# Designing a nanobody against a sensor histidine kinase

The target is an integral membrane sensor signal transduction histidine kinase from Enterobacteriaceae.

Target sequence: MLEELSLHEALHHLVNEFAFAERGIRCHFDYRLPTPPESETLVFTLYRLLQELLNNVCKHANASEVTILLCQRHARLYLEVHDNGSGISPQQQPGFGIQGMRERVSALGGELTLESLPGTRVIVNLPTNLQQTPL

Starting nanobody, numbered sequentially: DVQLQESGGGLVQAGGSLRLSCAASGSVDDFFAMGWWRQAPGKEREFVARISIIDRIELADSVKGRFTISIDSAENTLALQMNRLKPEDTAVYYCFANAPRKYWGQGTQVTVSS

The predicted pose of the binder on its target:
Amino acid sequence: MLEELSLHEALHHLVNEFAFAERGIRCHFDYRLPTPPESETLVFTLYRLLQELLNNVCKHANASEVTILLCQRHARLYLEVHDNGSGISPQQQPGFGIQGMRERVSALGGELTLESLPGTRVIVNLPTNLQQTPL
Amino acid sequence: DVQLQESGGGLVQAGGSLRLSCAASGSVDDFFAMGWWRQAPGKEREFVARISIIDRIELADSVKGRFTISIDSAENTLALQMNRLKPEDTAVYYCFANAPRKYWGQGTQVTVSS
């Protein structure tokens, strides 16, 4: 599926599958990559990260608005998902995938930043070139 | 690593103005976001203002219409123009940046007297 569609088309389809309007959530998706990443691992990782982050919005945020930004500056990609909901408490972390996402992002040389207030903001940065460095 | 240094704090009478600056060791035009948080004595840090790499600005409700955030590319600084200051604006103001990880400055004291 991802390999047959552009990343932009695949992510747009993914966002539509959540049917945010039917949930009373305004969704704003701002895709600003000049070209899709060449790495299939990076493309798949971005798709799965967005899927998990939006699932969390639907299940936990109690939000009326979500914004998604995917952009690039220099050799780094940035994915930001920000909702205007109630935020994430520390007790909600087990089983919600944040630690798993952080581990996958870190393994690719990136970082995941989680911020509460207002709402929940997750910022993922990844290198555009996934040159694996030992340890 | 990015180093952030705030300046421009001080003592001002209510109704007055201050301009805070935050100097960065990296190019501010390349950061994903920069902004300000503040912390009054005995209180939690609270969000003040943020500007993103796509020039999207966010302001806390308590400062809307009074504070303006901007990037000065020529000086390589983030600025916070604070007008019509109130005693409740008294706090240590911290600059932050996402570049790519999150960095914090050391803070600058703003004191608004009545």
């Amino acid at each position: 599926m991802l390999e047959e569609l552009s990343l932009h088309e695949a992510l747009h389809h993914l966002v539509n599958e959540f049917a945010f309007a039917e949930r009373g959530i305004r969704c704003h998706f701002d895709y600003r990559l000049p070209t899709p990443p060449e790495s299939e691992t990076l493309v798949f990782t971005l798709y799965r990260l967005l899927q998990e982050l939006l699932n969390n919005v639907c299940k936990h945020a109690n939000a009326s608005e979500v914004t998604i930004l995917l952009c690039q500056r220099h050799a780094r990609l940035y994915l930001e998902v920000h909702d205007n909901g109630s935020g994430i408490s520390p007790q909600q972390q087990p089983g919600f995938g944040i630690q798993g996402m952080r581990e996958r992002v870190s393994a690719l040389g990136g970082e995941l930043t989680l911020e509460s207030l207002p709402g929940t903001r997750v910022i993922v940065n990844l290198p555009t070139n996934l040159q694996q460095t030992p340890l | 690593d990015v180093q952030l240094q705030e300046s421009g704090g001080g003592l001002v009478q209510a109704g007055g103005s201050l301009r805070l600056s935050c100097a960065a060791s990296g190019s501010v035009d390349d950061f994903f976001a920069m902004g300000w948080w503040r912390q009054a004595p005995g209180k939690e840090r609270e969000f003040v203002a943020r500007i993103s790499i796509i020039d999207r600005i966010e302001l806390a409700d308590s400062v809307k219409g009074r504070f303006t955030i901007s990037i000065d590319s020529a000086e390589n600084t983030l600025a916070l123009q604070m007008n019509r200051l109130k005693p409740e604006d008294t706090a240590v103001y911290y600059c932050f940046a996402n570049a790519p990880r999150k960095y914090w400055g050391q803070g600058t004291q703003v004191t608004v007297s009545s």

All structures and binding outcomes here are computed predictions, not measurements.

## 1. Positions 32 and 54

Problem: Does a nanobody with F to Y at position 32 and I to E at position 54 match, exceed or fall short of the starting design's predicted binding?

Solution: It exceeds it, becoming the running best. In CDR1, Y32 keeps phenylalanine's packing against target Y78, E80 and I123, loses L69 and C71, and hydrogen-bonds to E80. In CDR2, E54 trades target L69 for a salt bridge with target R32. Either new polar bond could explain the gain.

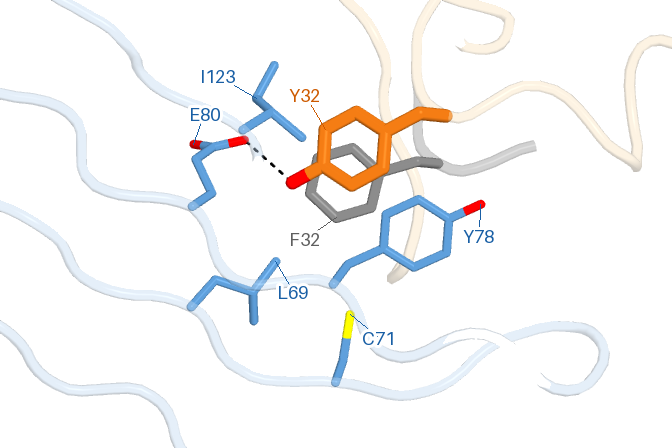
F to Y at position 32 near target Y78, E80 and I123, with the old side chain gray, the new orange and the target blue. In every panel, a dashed line is a polar contact in that particular model; the text goes by what most predictions agree on, which may be fewer bonds.

## 2. Positions 53 and 102

Problem: After I to V at position 53 and K to Q at position 102, is the binder predicted to attach better?

Solution: Yes, and both substitutions carry forward. The smaller V53 leaves target C71 but stays against R73. In CDR3, Q102 keeps lysine's hydrogen bond to the target's L114 backbone and adds packing on T113, possibly the useful change.

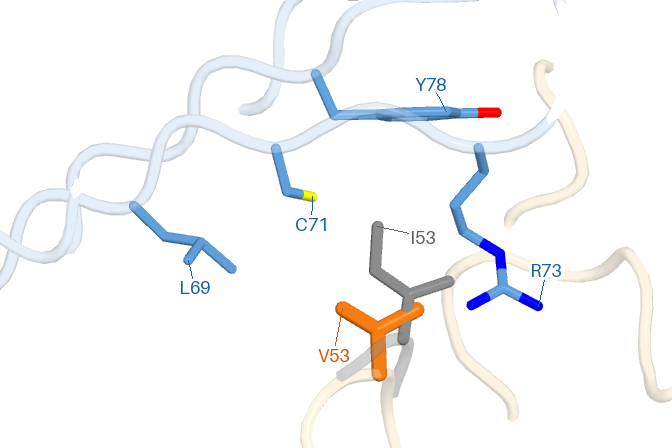
I to V at position 53 near target C71 and R73.

## 3. Positions 99 and 100

Problem: Do A to P at position 99 and P to L at position 100 reduce affinity?

Solution: No, predicted affinity seems steady, and the running best stays. P99 gains a backbone hydrogen bond to target Y78. L100, like proline, rests against target R76 and bonds to N125 through its backbone.

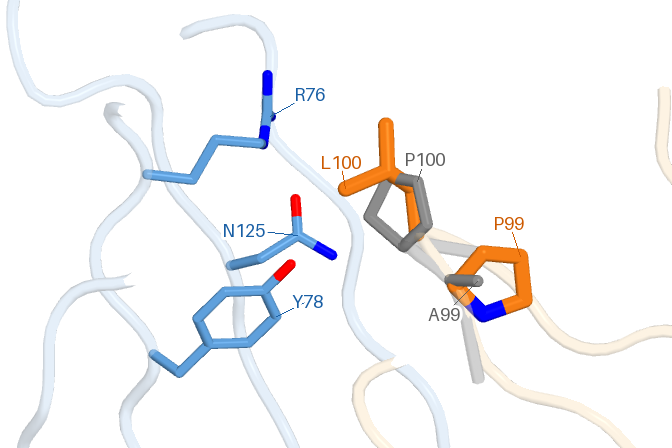
The substitutions at 99 and 100 near target R76, Y78 and N125.

## 4. Positions 30, 32 and 58

Problem: What do D to K at position 30, Y to K at position 32 and E to Q at position 58 do to the complex's strength?

Solution: They weaken it greatly in the model, leaving no reliable pose. Previously, D30 hydrogen-bonded to target H74, Y32 packed on the target's strands and E58 paired with its R121. Adding positive charge near target arginines may compound the loss of the ring.

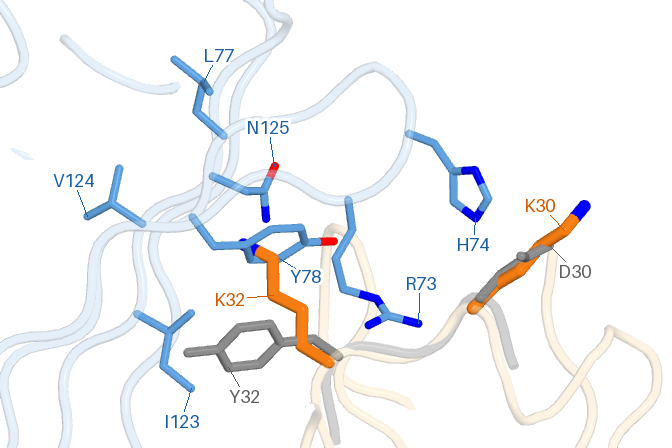
Lysines at 30 and 32, laid onto the earlier pose, near target R73, H74 and Y78.

## 5. Positions 98 and 100

Problem: Do N to V at position 98 and P to S at position 100 impair binding?

Solution: Yes, predicted binding suffers. V98 gives up asparagine's hydrogen bond to target T113 and only grazes E115 and I123, while the binder's F96 leaves E115. S100 keeps proline's contacts, so position 98 is the likelier cause.

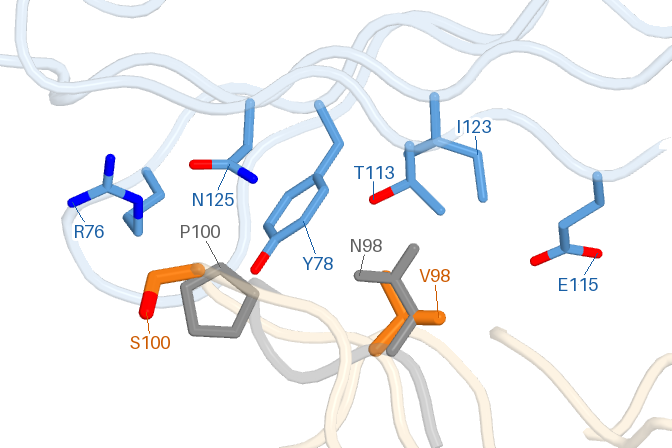
V98 and S100 near target R76, T113, I123 and N125.

## 6. Positions 32 and 98

Problem: With Y to H at position 32 and N to K at position 98, how does predicted binding compare with the running best?

Solution: It falls far short, and the binder's placement becomes uncertain. Histidine is smaller and more polar than tyrosine and may cover target Y78 and I123 poorly. Lysine also replaces the side chain that bonded to target T113.

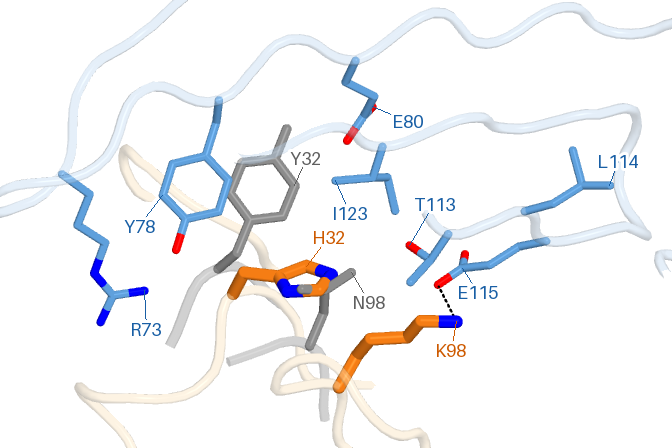
H32 and K98 near target Y78, E80 and T113.

## 7. Positions 50 and 100

Problem: Following R to Q at position 50 and P to V at position 100, should the binder hold on better?

Solution: No, it is predicted to hold less well. In CDR2, R50 formed a salt bridge with target E115 and lay against R121 despite their like charges. Neutral Q50 loses the bridge and hardly reaches R121. V100 preserves proline's contacts, pointing suspicion at position 50.

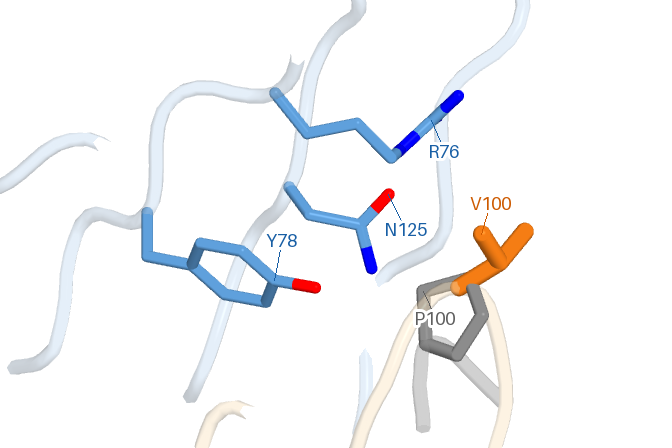
P to V at position 100 near target R76, Y78 and N125.

## 8. Positions 29, 31 and 100

Problem: Do D to G at position 29, F to L at position 31 and P to L at position 100 lower affinity?

Solution: Yes, predicted affinity drops sharply. The backbone bond from position 29 moves from target R73 to H74, and the binder's R56 loses its salt bridge to E80. L31 and L100 keep their predecessors' contacts. Since L100 was tolerated earlier, a looser or reshaped CDR1 may be responsible.

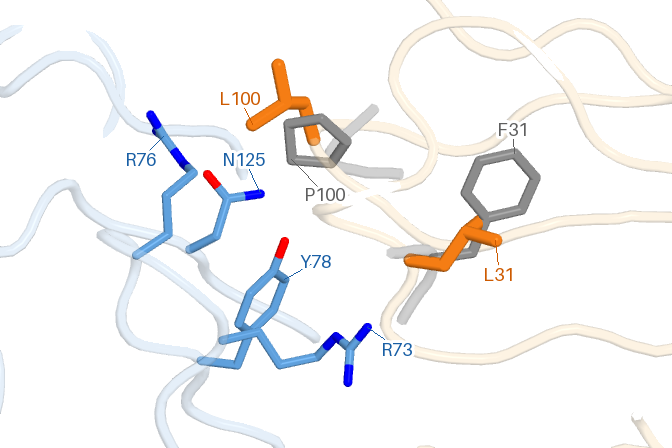
L31 and L100 near target R73, R76 and N125.

## 9. Positions 50 and 100

Problem: How do R to H at position 50 and P to Y at position 100 affect the complex?

Solution: They are predicted to weaken it greatly. H50, shorter and mostly uncharged, still meets target R121 but loses the E115 salt bridge. The bulky Y100 adds no contact. The lost bridge again looks costly, though the contacts don't explain why this fall is steeper.

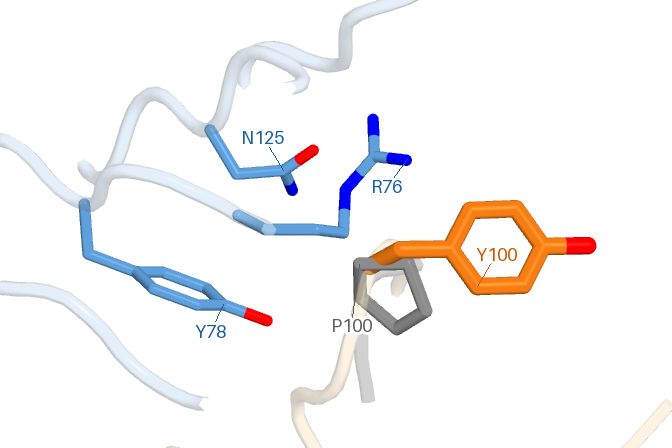
P to Y at position 100 near target R76, Y78 and N125.

## 10. Positions 31, 53 and 100

Problem: Is binding impaired by F to P at position 31, V to L at position 53 and P to V at position 100?

Solution: Yes, severely, in the model. L53 adds packing on target L69 and C71, but V100 loses the N125 bond. P31 retains its backbone bond to target R73 while neighboring D29 loses its own, suggesting that proline distorts CDR1. The bridge from R56 to target E80 also disappears.

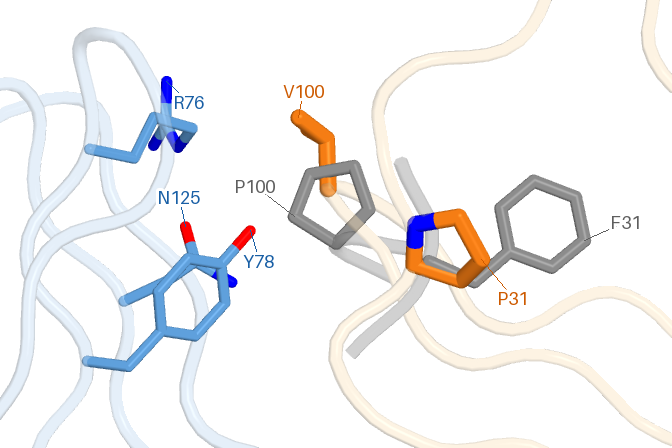
P31 and V100, with target R76, Y78 and N125.

## 11. Positions 30, 56 and 98

Problem: Does the mutant with D to S at position 30, R to Y at position 56 and N to V at position 98 match, beat or trail the running best?

Solution: Its predicted binding trails. S30 still touches target H74 but loses the hydrogen bond. Y56 forfeits the E80 salt bridge and finds no lasting partner, and V98 again drops the T113 bond. Any of these losses could matter.

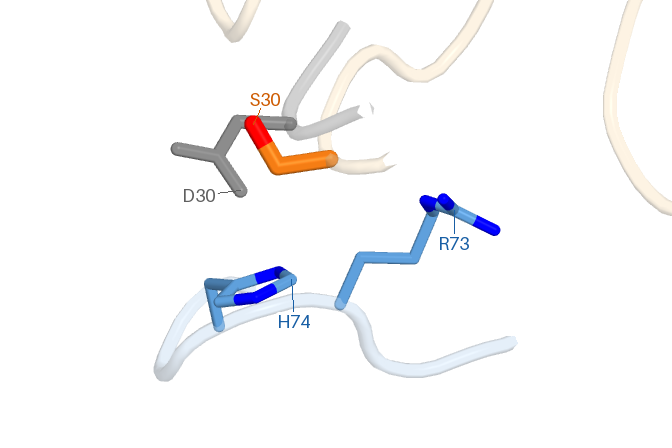
D to S at position 30 near target R73 and H74.

## 12. Positions 32 and 96

Problem: After Y to R at position 32 and F to H at position 96, does the binder attach better?

Solution: No, it is predicted to attach far less well, with no trustworthy pose. F96 had rested on target E115. Arginine at 32 could in principle pair with target E80, but probably cannot replace tyrosine's ring against Y78 and I123.

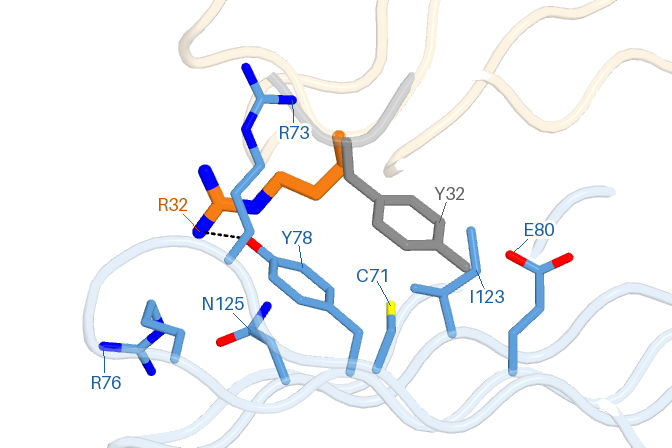
Y to R at position 32 near target Y78, E80 and I123.

## 13. Positions 32, 53 and 98

Problem: Do Y to F at position 32, V to I at position 53 and N to V at position 98 reduce affinity?

Solution: Yes, predicted affinity decreases. F32 and I53 both reach target L69 and C71, but the hydrogen bonds from 32 to E80 and from 98 to T113 vanish, as does R56's bridge to E80. The extra nonpolar contact apparently does not compensate.

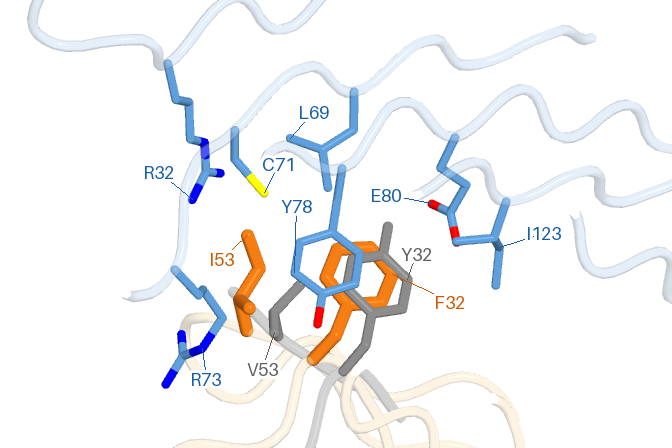
F32 and I53 near target L69, C71, R73 and E80.

## 14. Positions 54, 98 and 100

Problem: What do E to Y at position 54, N to L at position 98 and P to L at position 100 do to the complex's strength?

Solution: They strengthen it in the model, making this mutant the running best. Y54 exchanges a salt bridge for broad packing across target R32, L69 and C71. L98 loses the T113 hydrogen bond but settles against T113 and I123, which the shorter valine never managed. L100 keeps proline's contacts, so the gain plausibly comes from 54, 98 or both.

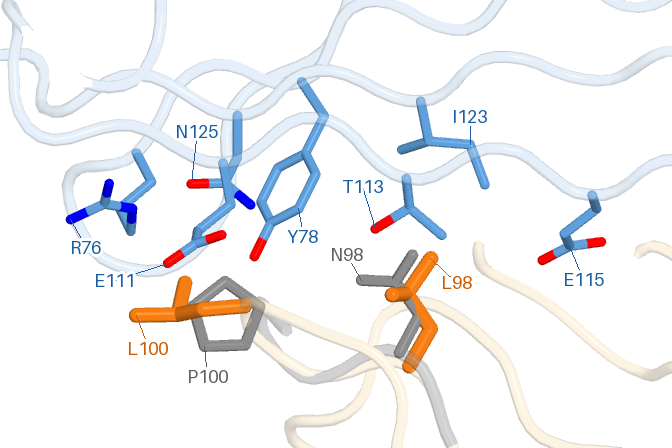
Leucines at 98 and 100 near target R76, T113, I123 and N125.

## 15. Positions 32 and 58

Problem: Do Y to G at position 32 and E to Q at position 58 impair binding?

Solution: Yes, predicted binding collapses, and no dependable pose emerges. Glycine removes the ring that covered target Y78, E80 and I123, and glutamine removes the charge that paired with R121. Their separate costs are unknown.

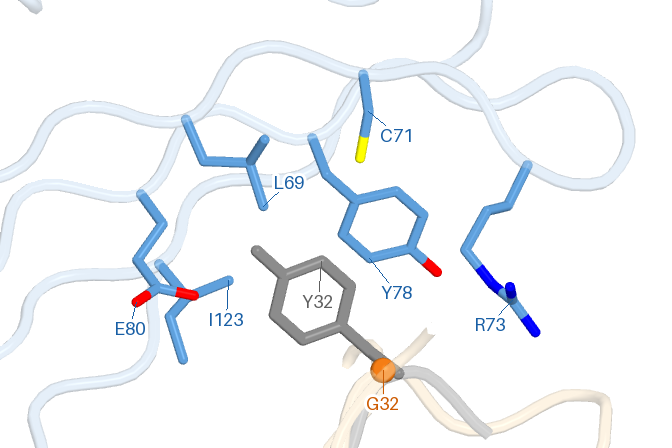
Y to G at position 32, laid onto the earlier pose, near target Y78, E80 and I123.

## 16. Positions 54 and 101

Problem: With Y to N at position 54 and R to G at position 101, does predicted binding match, exceed or fall short of the running best?

Solution: It falls short. The small, polar N54 leaves target L69 and C71 and only brushes R32. G101 loses arginine's salt bridge to target E111. Both losses may contribute.

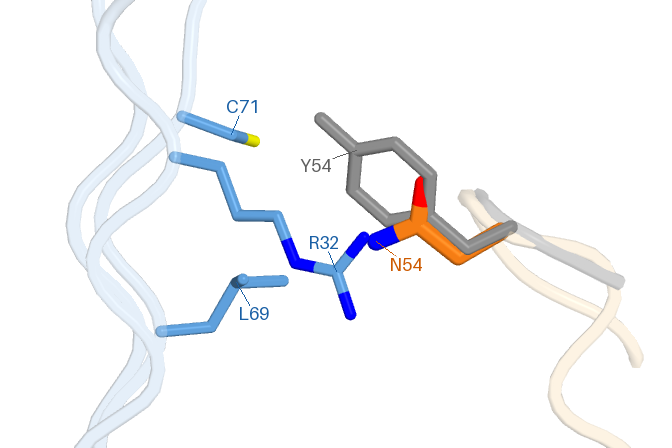
Y to N at position 54 near target R32, L69 and C71.

## What this target wants

The best design is mutant 14, predicted to bind far better than the start, with a confidently modelled interface. It carries Y32, V53, Y54, L98, L100 and Q102.

Final sequence: DVQLQESGGGLVQAGGSLRLSCAASGSVDDFYAMGWWRQAPGKEREFVARISVYDRIELADSVKGRFTISIDSAENTLALQMNRLKPEDTAVYYCFALALRQYWGQGTQVTVSS

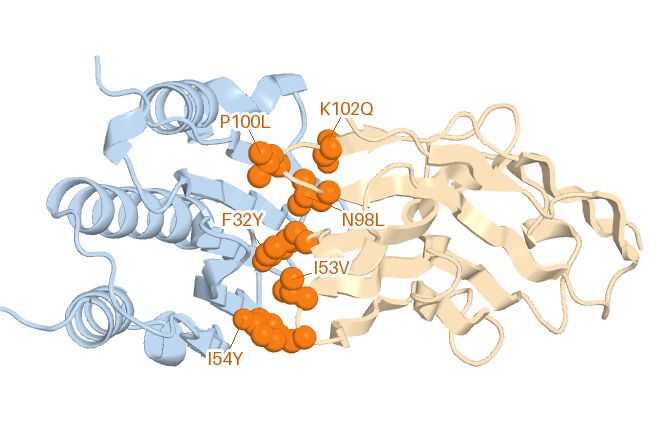
The final complex, with the target pale blue, the binder pale orange and side chains that differ from the start as orange spheres.

The predictions favor tyrosine at binder position 32, covering target Y78 and I123 and bonding to E80. They also favor a large ring at 54 across target R32, L69 and C71, and leucine at 98 against T113 and I123. V53 rests on target R73 and Q102 on T113, while 100 accepts proline or leucine.

Around this packing, the favored designs keep four salt bridges: binder R50 to target E115, R56 to E80, E58 to R121 and R101 to E111. They also keep D29, D30 and F31, which hold target R73 and H74.

The models argue against removing those charges, disturbing that stretch of CDR1, or placing valine at 98. Above all, they disfavor lysine, arginine, histidine or glycine at 32. Every substitution was tested alongside others, so these preferences remain inferences.